# Nanobody side-chain swaps against a cysteine methyltransferase

The target, a cysteine methyltransferase: MDQLYFERSKRQLLRDALRPNEQRDLAFRRMILSIPSGKVSTYGAVAAAAGYPRYHRAVARLLRTDPADSLPWQRVLGAGGEIKLRGAAAKEQRARLKLEGVAFISGRVDMNQFEHILAPWQVYRTE

The starting nanobody (both chains are numbered sequentially): QVQLQESGGGLVQPGGSLRLSCAASGSISSLYRMGWYRQDPGKGRELVALIYNNGKTDYAGSVKGRFTISRDNAKNTVYLEMSSLKPEDTAVYYCNAIKIDSRLNVYLFWGQGTQVTVSS

All structures and effects on binding described here are a computer model's best guesses, not measurements.

## CDR1 and target Glu22

Round 1 tried Arg33Met in CDR1, and the modelled interface deteriorated. In the starting design, which served as the first template, Arg33 formed a salt bridge with target Glu22 and a hydrogen bond to the backbone of target Ala17. The variant could not be placed reliably on the target. Methionine is long and flexible but has neither a charge nor a hydrogen-bond donor in its side chain, which probably explains the loss.

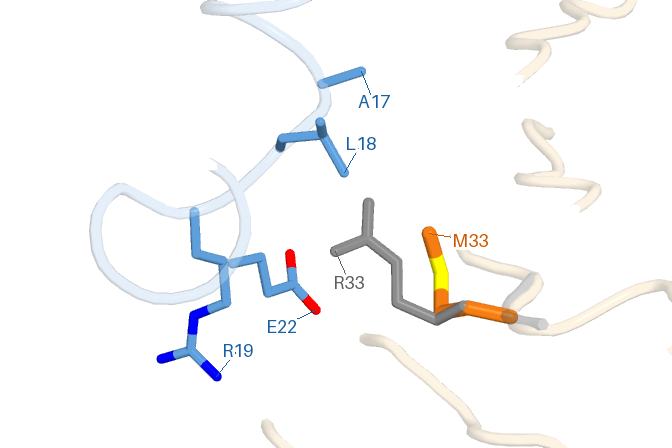
Arg33Met laid onto the template's pose near target Ala17, Leu18, Arg19 and Glu22, with the old side chain gray, the new one orange and target residues blue. Throughout, dashed lines are the polar contacts of just the one model drawn; only those that persist from model to model count as bonds in the text.

Round 2 made the neighbouring swap Tyr32Arg, which also gave a poorer modelled interface. Tyr32 had only grazed target Glu22, and with arginine there the binding pose became uncertain. A positive charge near a glutamate can look attractive, but target Arg29 also lies nearby and may have repelled it.

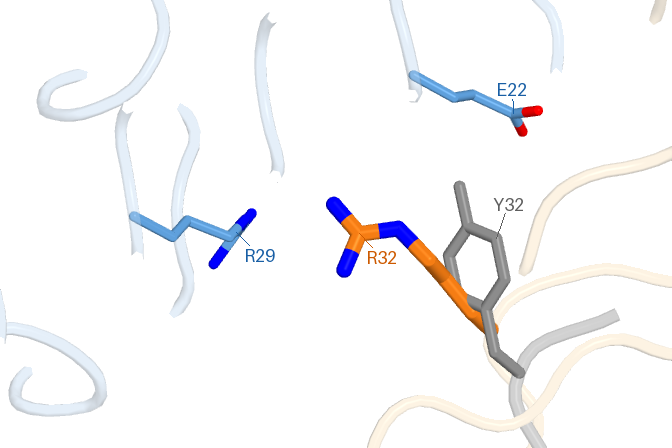
Tyr32Arg with target Glu22 and Arg29.

In round 3, Tyr32Arg was paired with Ile98Val in CDR3, and the modelled interface again deteriorated, with no dependable pose. Ile98 had rested against target Ala17 and Leu18, and valine offers one carbon less for that packing. Since Tyr32Arg had already been harmful alone, the effect of the valine remained unknown. The starting design stayed the template.

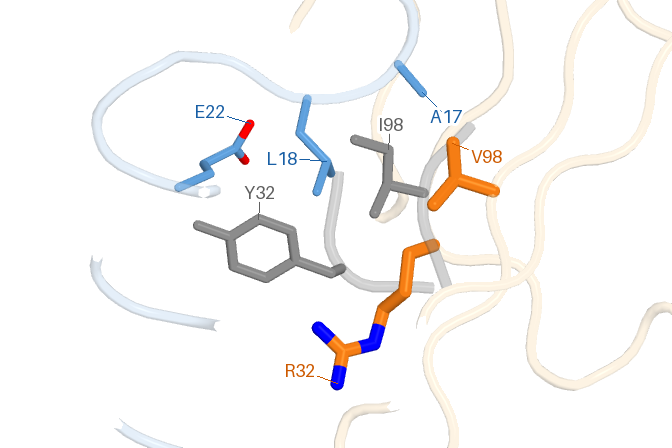
Ile98Val and Tyr32Arg with target Ala17, Leu18 and Glu22.

## CDR2 and the CDR3 contact with target Arg125

Round 4 combined Asn53Ser and Lys56Arg in CDR2 with Asn105Tyr in CDR3, and the modelled interface improved. None of the old residues had touched the target consistently, nor did Ser53. Tyr105 lay against target Arg125 and hydrogen-bonded to it, a common pairing for an aromatic ring with a hydroxyl. Arg56 came close to target Arg19, normally an unfavourable meeting of like charges. The gain could not be assigned to any one swap, and all three entered the template.

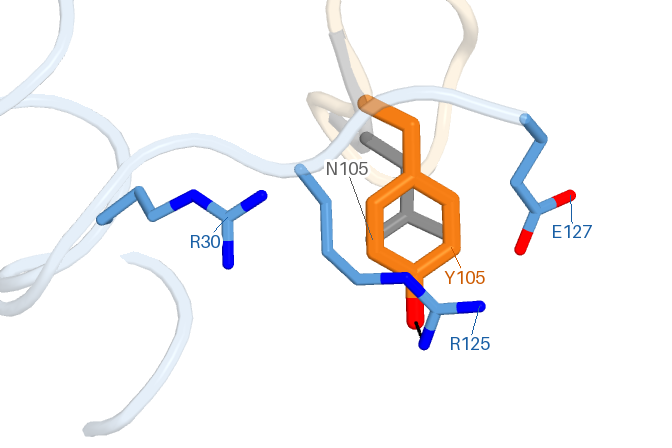
Asn105Tyr with target Arg30, Arg125 and Glu127.

With Asn54Lys in round 5, the modelled interface was essentially unchanged. Neither side chain at this CDR2 position made a lasting contact, so the added charge apparently had nothing to act on. The swap was not kept.

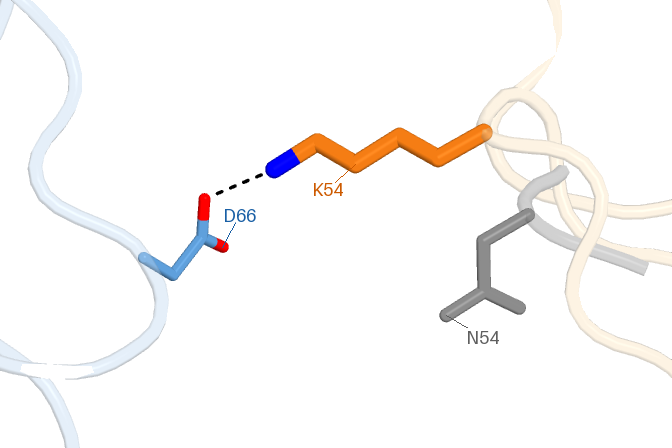
Asn54Lys with target Asp66.

Round 6 tried Asn54Lys together with the reversion Tyr105Asn, and the modelled interface improved. The nanobody settled into a different pose, in which Lys54 packed against target Ala68 and hydrogen-bonded to the backbone of target Asp69. Asn105 gave up the tyrosine's hold on target Arg125 and only brushed that residue and Arg30. Binder Tyr32 gained contact with target Arg29 and Ala68, and binder Tyr37 with target Ala17. Binder Arg56 no longer sat close to target Arg19, while the hydrogen bond from binder Tyr52 to target Glu22 disappeared.

Because Asn54Lys alone had been neutral, removing the tyrosine probably allowed a pose in which the lysine could reach the target. Both swaps were carried forward.

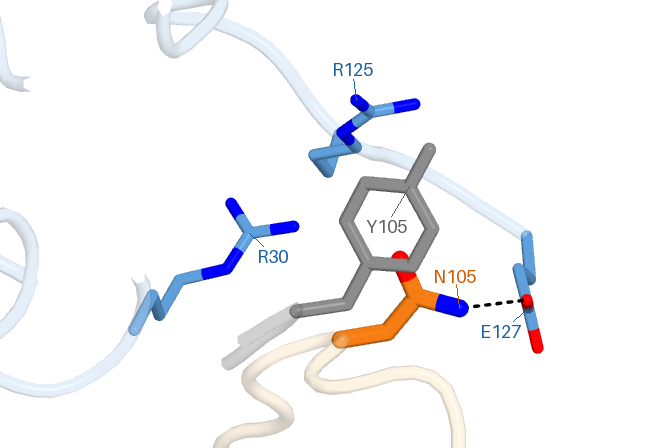
Tyr105Asn with target Arg30, Arg125 and Glu127, the old binder laid onto the new pose.

## The contacts around target Ala17 and Arg19

Round 7 brought in Arg33Tyr, Tyr52Val and Val106Gln, one in each CDR, and the modelled interface deteriorated sharply. No credible pose emerged. The swaps removed Arg33's links to target Glu22 and Ala17, took away the ring that had lain on target Pro67, and put a polar amide where valine had packed against target Arg30. Round 1 made the loss of Arg33 a likely contributor, though the other swaps may have added to it.

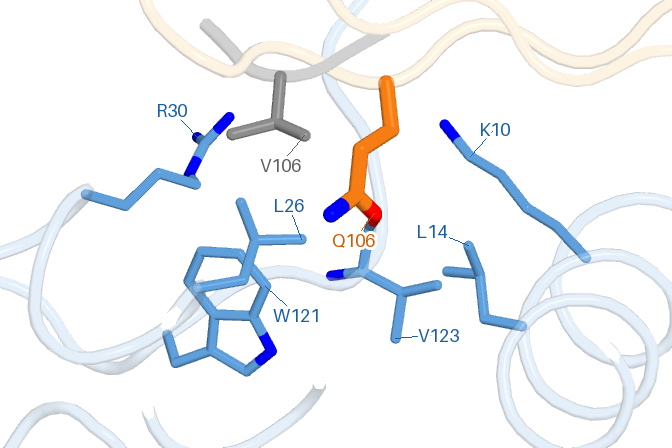
Val106Gln with target Lys10, Leu14, Leu26, Arg30, Trp121 and Val123.

Leu50Met in CDR2 and Leu108Val in CDR3 made up round 8, and left the modelled interface worse. Met50 still packed against target Arg19, and Val108 against target Leu14 and Ala17. The losses lay elsewhere: binder Tyr32 left target Arg29, binder Tyr52 left target Pro67, and binder Lys54 lost its hydrogen bond to target Asp69. Small changes in hydrophobic shape may have altered how the nanobody sat, but the two swaps could not be separated.

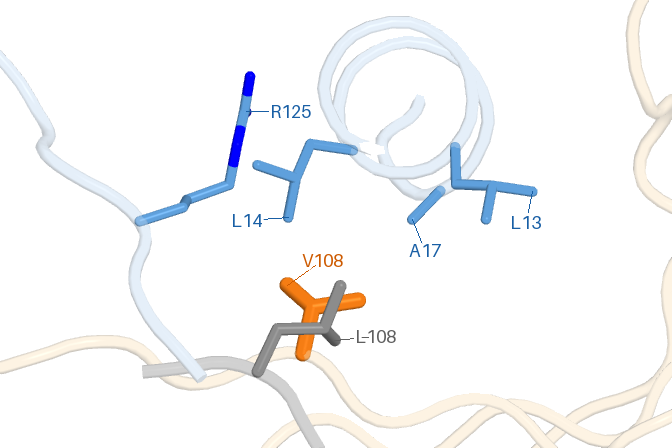
Leu108Val with target Leu13, Leu14, Ala17 and Arg125.

Round 9 tested Leu108Ile alone, and the modelled interface deteriorated severely. Isoleucine still touched target Leu14 and Ala17, yet framework Arg45 of the binder lost its packing on target Leu13 and its backbone hydrogen bond to target Asp16. The bond from binder Lys54 to target Asp69 also went. Isoleucine and valine both branch next to the backbone, so leucine's more distant branch may fit this helix surface better. The local contacts did not explain the size of the drop.

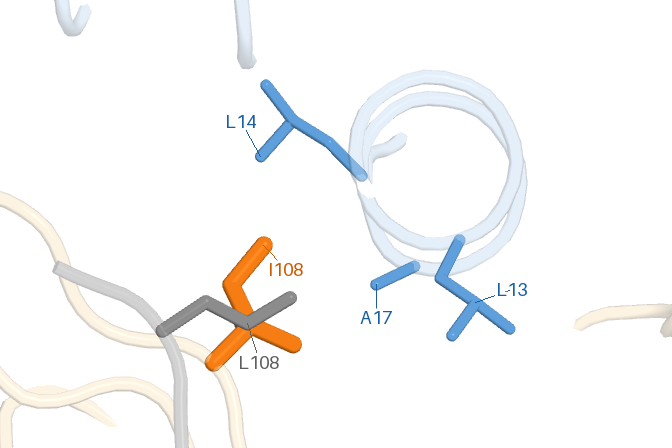
Leu108Ile with target Leu13, Leu14 and Ala17.

A large deterioration of the modelled interface followed Tyr52Lys in round 10. Tyr52 had packed against target Pro67, and the lysine variant found no well-defined pose. Proline rings sit well against aromatic faces, which a flexible lysine cannot supply, and the new positive charge may also have been unwelcome near target Arg19.

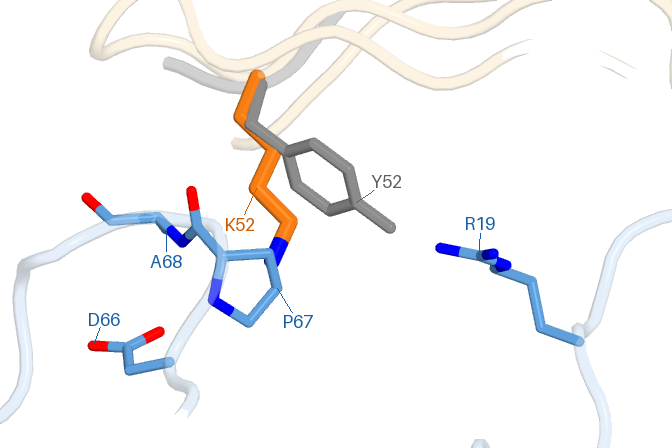
Tyr52Lys laid onto the template's pose near target Arg19, Asp66, Pro67 and Ala68.

Round 11 made two conservative swaps, Arg33Lys and Ile100Val, and the modelled interface became far worse, leaving the pose unresolved. Lysine kept the charge but lacked the broad guanidinium group with which arginine can engage target Glu22 and the Ala17 backbone at once. Valine shortened a CDR3 side chain that had packed against target Arg29. Either could have mattered, although the result fitted a need for arginine itself at position 33. None of the swaps in rounds 7 to 11 was kept.

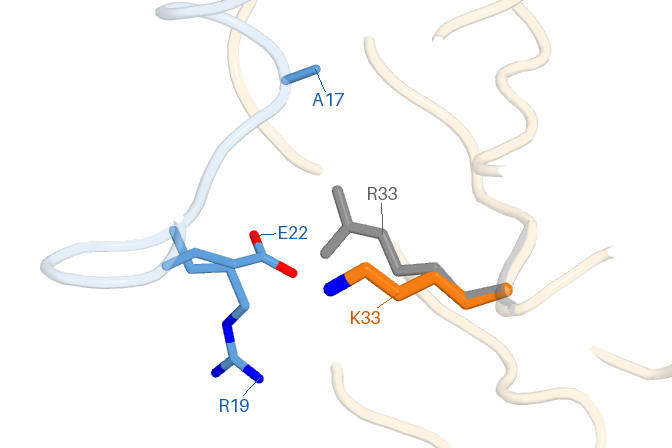
Arg33Lys laid onto the template's pose near target Ala17, Arg19 and Glu22.

## CDR2 along target Thr65 and Pro67

In round 12, the CDR2 swaps Arg56Phe and Asp58Tyr caused the modelled interface to deteriorate. Phe56 kept the packing on target Pro67 but could not make arginine's hydrogen bond to the backbone of target Thr65. Tyr58 merely lay against target Arg19, where aspartate had formed a salt bridge. The pose moved, with binder Tyr52 regaining target Glu22 and binder Arg45 leaving target Leu13 and Asp16. The template was retained.

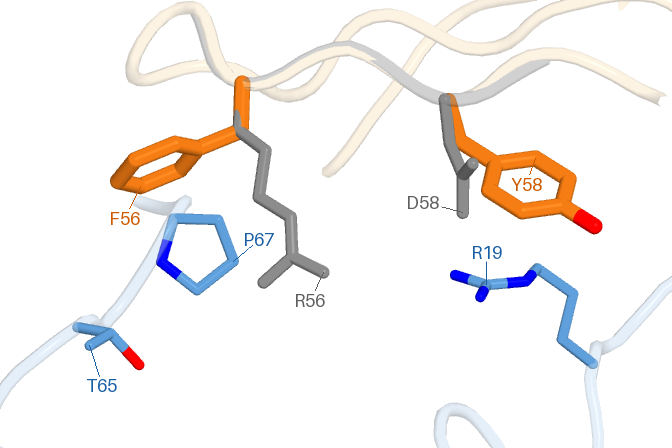
Arg56Phe and Asp58Tyr with target Arg19, Thr65 and Pro67, the old binder laid onto the new pose.

Arg56Leu, in round 13, left the modelled interface about level and was not adopted. Leucine kept neither the Thr65 nor the Pro67 contact on the target. As the pose shifted, binder Tyr32, Arg33 and Tyr52 gained contacts with target Glu22, while Tyr32 left target Arg29 and Ala68 and binder Tyr37 lost its bond to target Ala17. Arg56 thus seemed dispensable, suggesting that the lost Asp58 salt bridge was the costlier change in round 12.

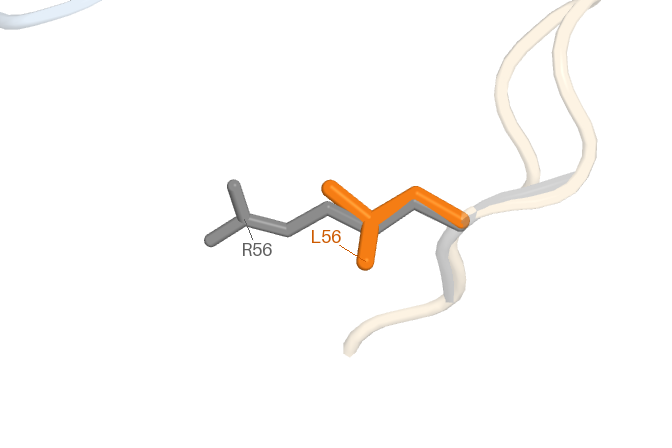
Arg56Leu, with the old binder laid onto the new pose and no target residue near enough to draw.

Round 14 joined Tyr52Phe with the CDR3 swaps Asn96Leu and Val106Ser. The modelled interface deteriorated greatly, and the model could not settle on a pose. Phenylalanine retained the ring that had met target Pro67 but dropped the hydroxyl. Asn96 had only skimmed target Ala17, and serine offered less nonpolar surface than valine for target Arg30. No single swap could be blamed, and all were discarded.

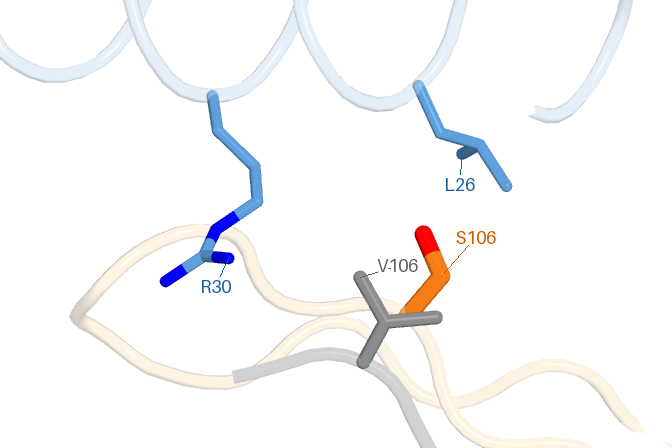
Val106Ser laid onto the template's pose near target Leu26 and Arg30.

## CDR1 and its neighbouring loops

Round 15 tried Leu31Phe in CDR1, and the modelled interface improved greatly. Neither residue was in regular contact with the target. Elsewhere, binder Tyr52 gained packing on target Ala68, and binder Arg56 lost its hydrogen bond to target Thr65. These changes did not account for so large a gain, though the ring may have helped shape or steady the binder's own loops. This variant became the template.

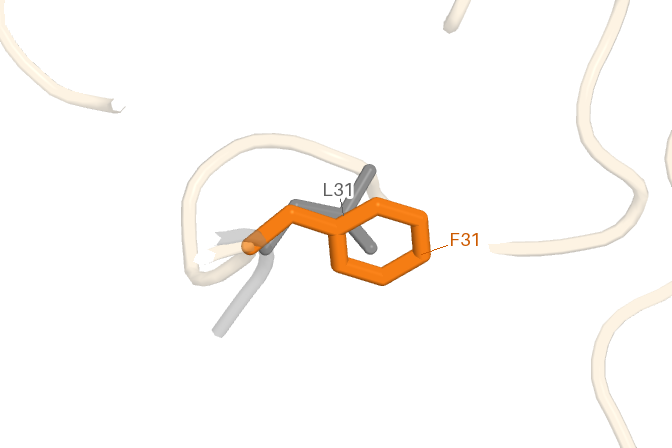
Leu31Phe, with no target residue near enough to draw.

Tyr32Phe, Tyr107Glu and Leu108Asp came together in round 16, and the modelled interface deteriorated steeply. Tyr32 had packed against target Leu26, Arg29 and Ala68, whereas Phe32 met target Glu22 in a displaced pose. In CDR3, Glu107 lost the tyrosine's contact with target Glu127, and Asp108 lost the leucine's contact with target Leu14 and Ala17. Binder Tyr37 also left target Ala17. Placing one acid beside a glutamate and another on a hydrophobic patch was plausibly costly, but neither was tested alone. The template stayed as it was.

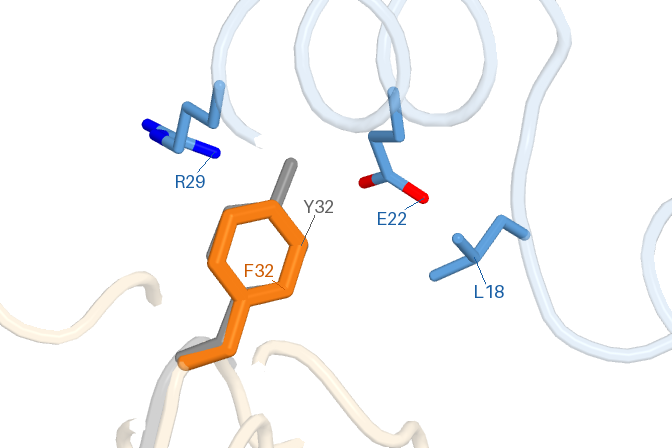
Tyr32Phe with target Leu18, Glu22 and Arg29, the old binder laid onto the new pose.

Round 17 combined Ser53Phe and Arg56Gly in CDR2 with Arg103Val in CDR3, and produced a much poorer modelled interface. Position 53 lost its light touch on target Ala68, position 56 left target Pro67, and position 103 traded a glancing contact with target Arg30 for one with Leu33. The pose changed, taking binder Tyr32 away from target Leu26, Arg29 and Ala68. As leucine had been tolerated at position 56, a bulky ring or a flexible glycine reshaping CDR2 seemed likelier than the lost Pro67 contact to be responsible. These swaps were dropped.

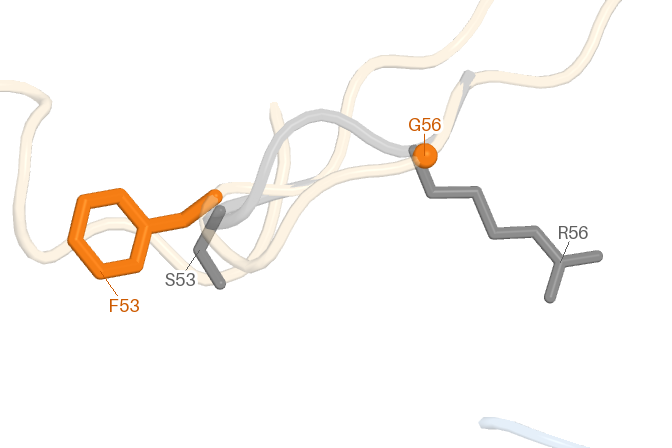
Arg56Gly and Ser53Phe, with the old binder laid onto the new pose and no target residue near enough to draw.

## What the predictions favor on this target

The best design was the round 15 template, which carried Leu31Phe, Asn53Ser, Asn54Lys and Lys56Arg. Its modelled interface was confidently predicted and far better than that of the starting design.

Its sequence: QVQLQESGGGLVQPGGSLRLSCAASGSISSFYRMGWYRQDPGKGRELVALIYSKGRTDYAGSVKGRFTISRDNAKNTVYLEMSSLKPEDTAVYYCNAIKIDSRLNVYLFWGQGTQVTVSS

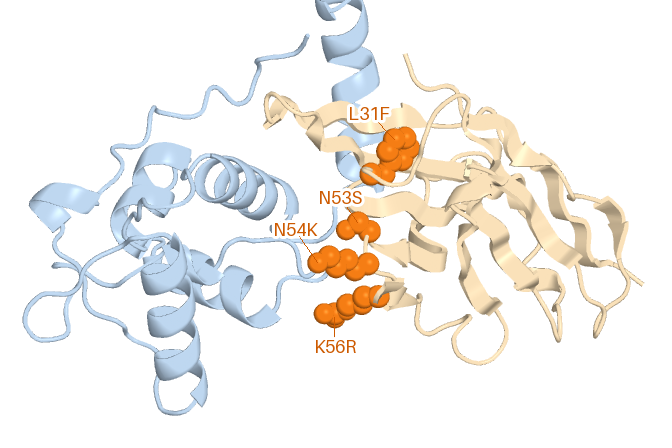
The final complex, with the target pale blue, the binder pale orange and the side chains that differ from the start as orange spheres.

The predictions favored arginine at binder position 33, bridging target Glu22 and the Ala17 backbone, and aspartate at 58, paired with target Arg19. They favored tyrosine at 52, which packed on target Pro67 and Ala68 and hydrogen-bonded to target Arg19, and at 32, against target Leu26, Arg29 and Ala68.

The target's Leu13, Leu14 and Ala17 patch suited nonpolar surfaces, above all leucine at binder position 108, supported by framework Tyr37, Arg45 and Trp110. Binder Leu104 covered target Arg30, Leu33 and Ser34, though it was never varied. Lysine at 54 was favored in combination with asparagine at 105, and phenylalanine at 31 helped without steadily touching the target. Position 56 was more forgiving.

The predictions argued against replacing Arg33, putting a positive charge at 32 or 52, and placing a beta-branched or acidic residue at 108. Even swaps that kept their local contacts could cost others across the interface, so the designs that fared best suited the pose as a whole.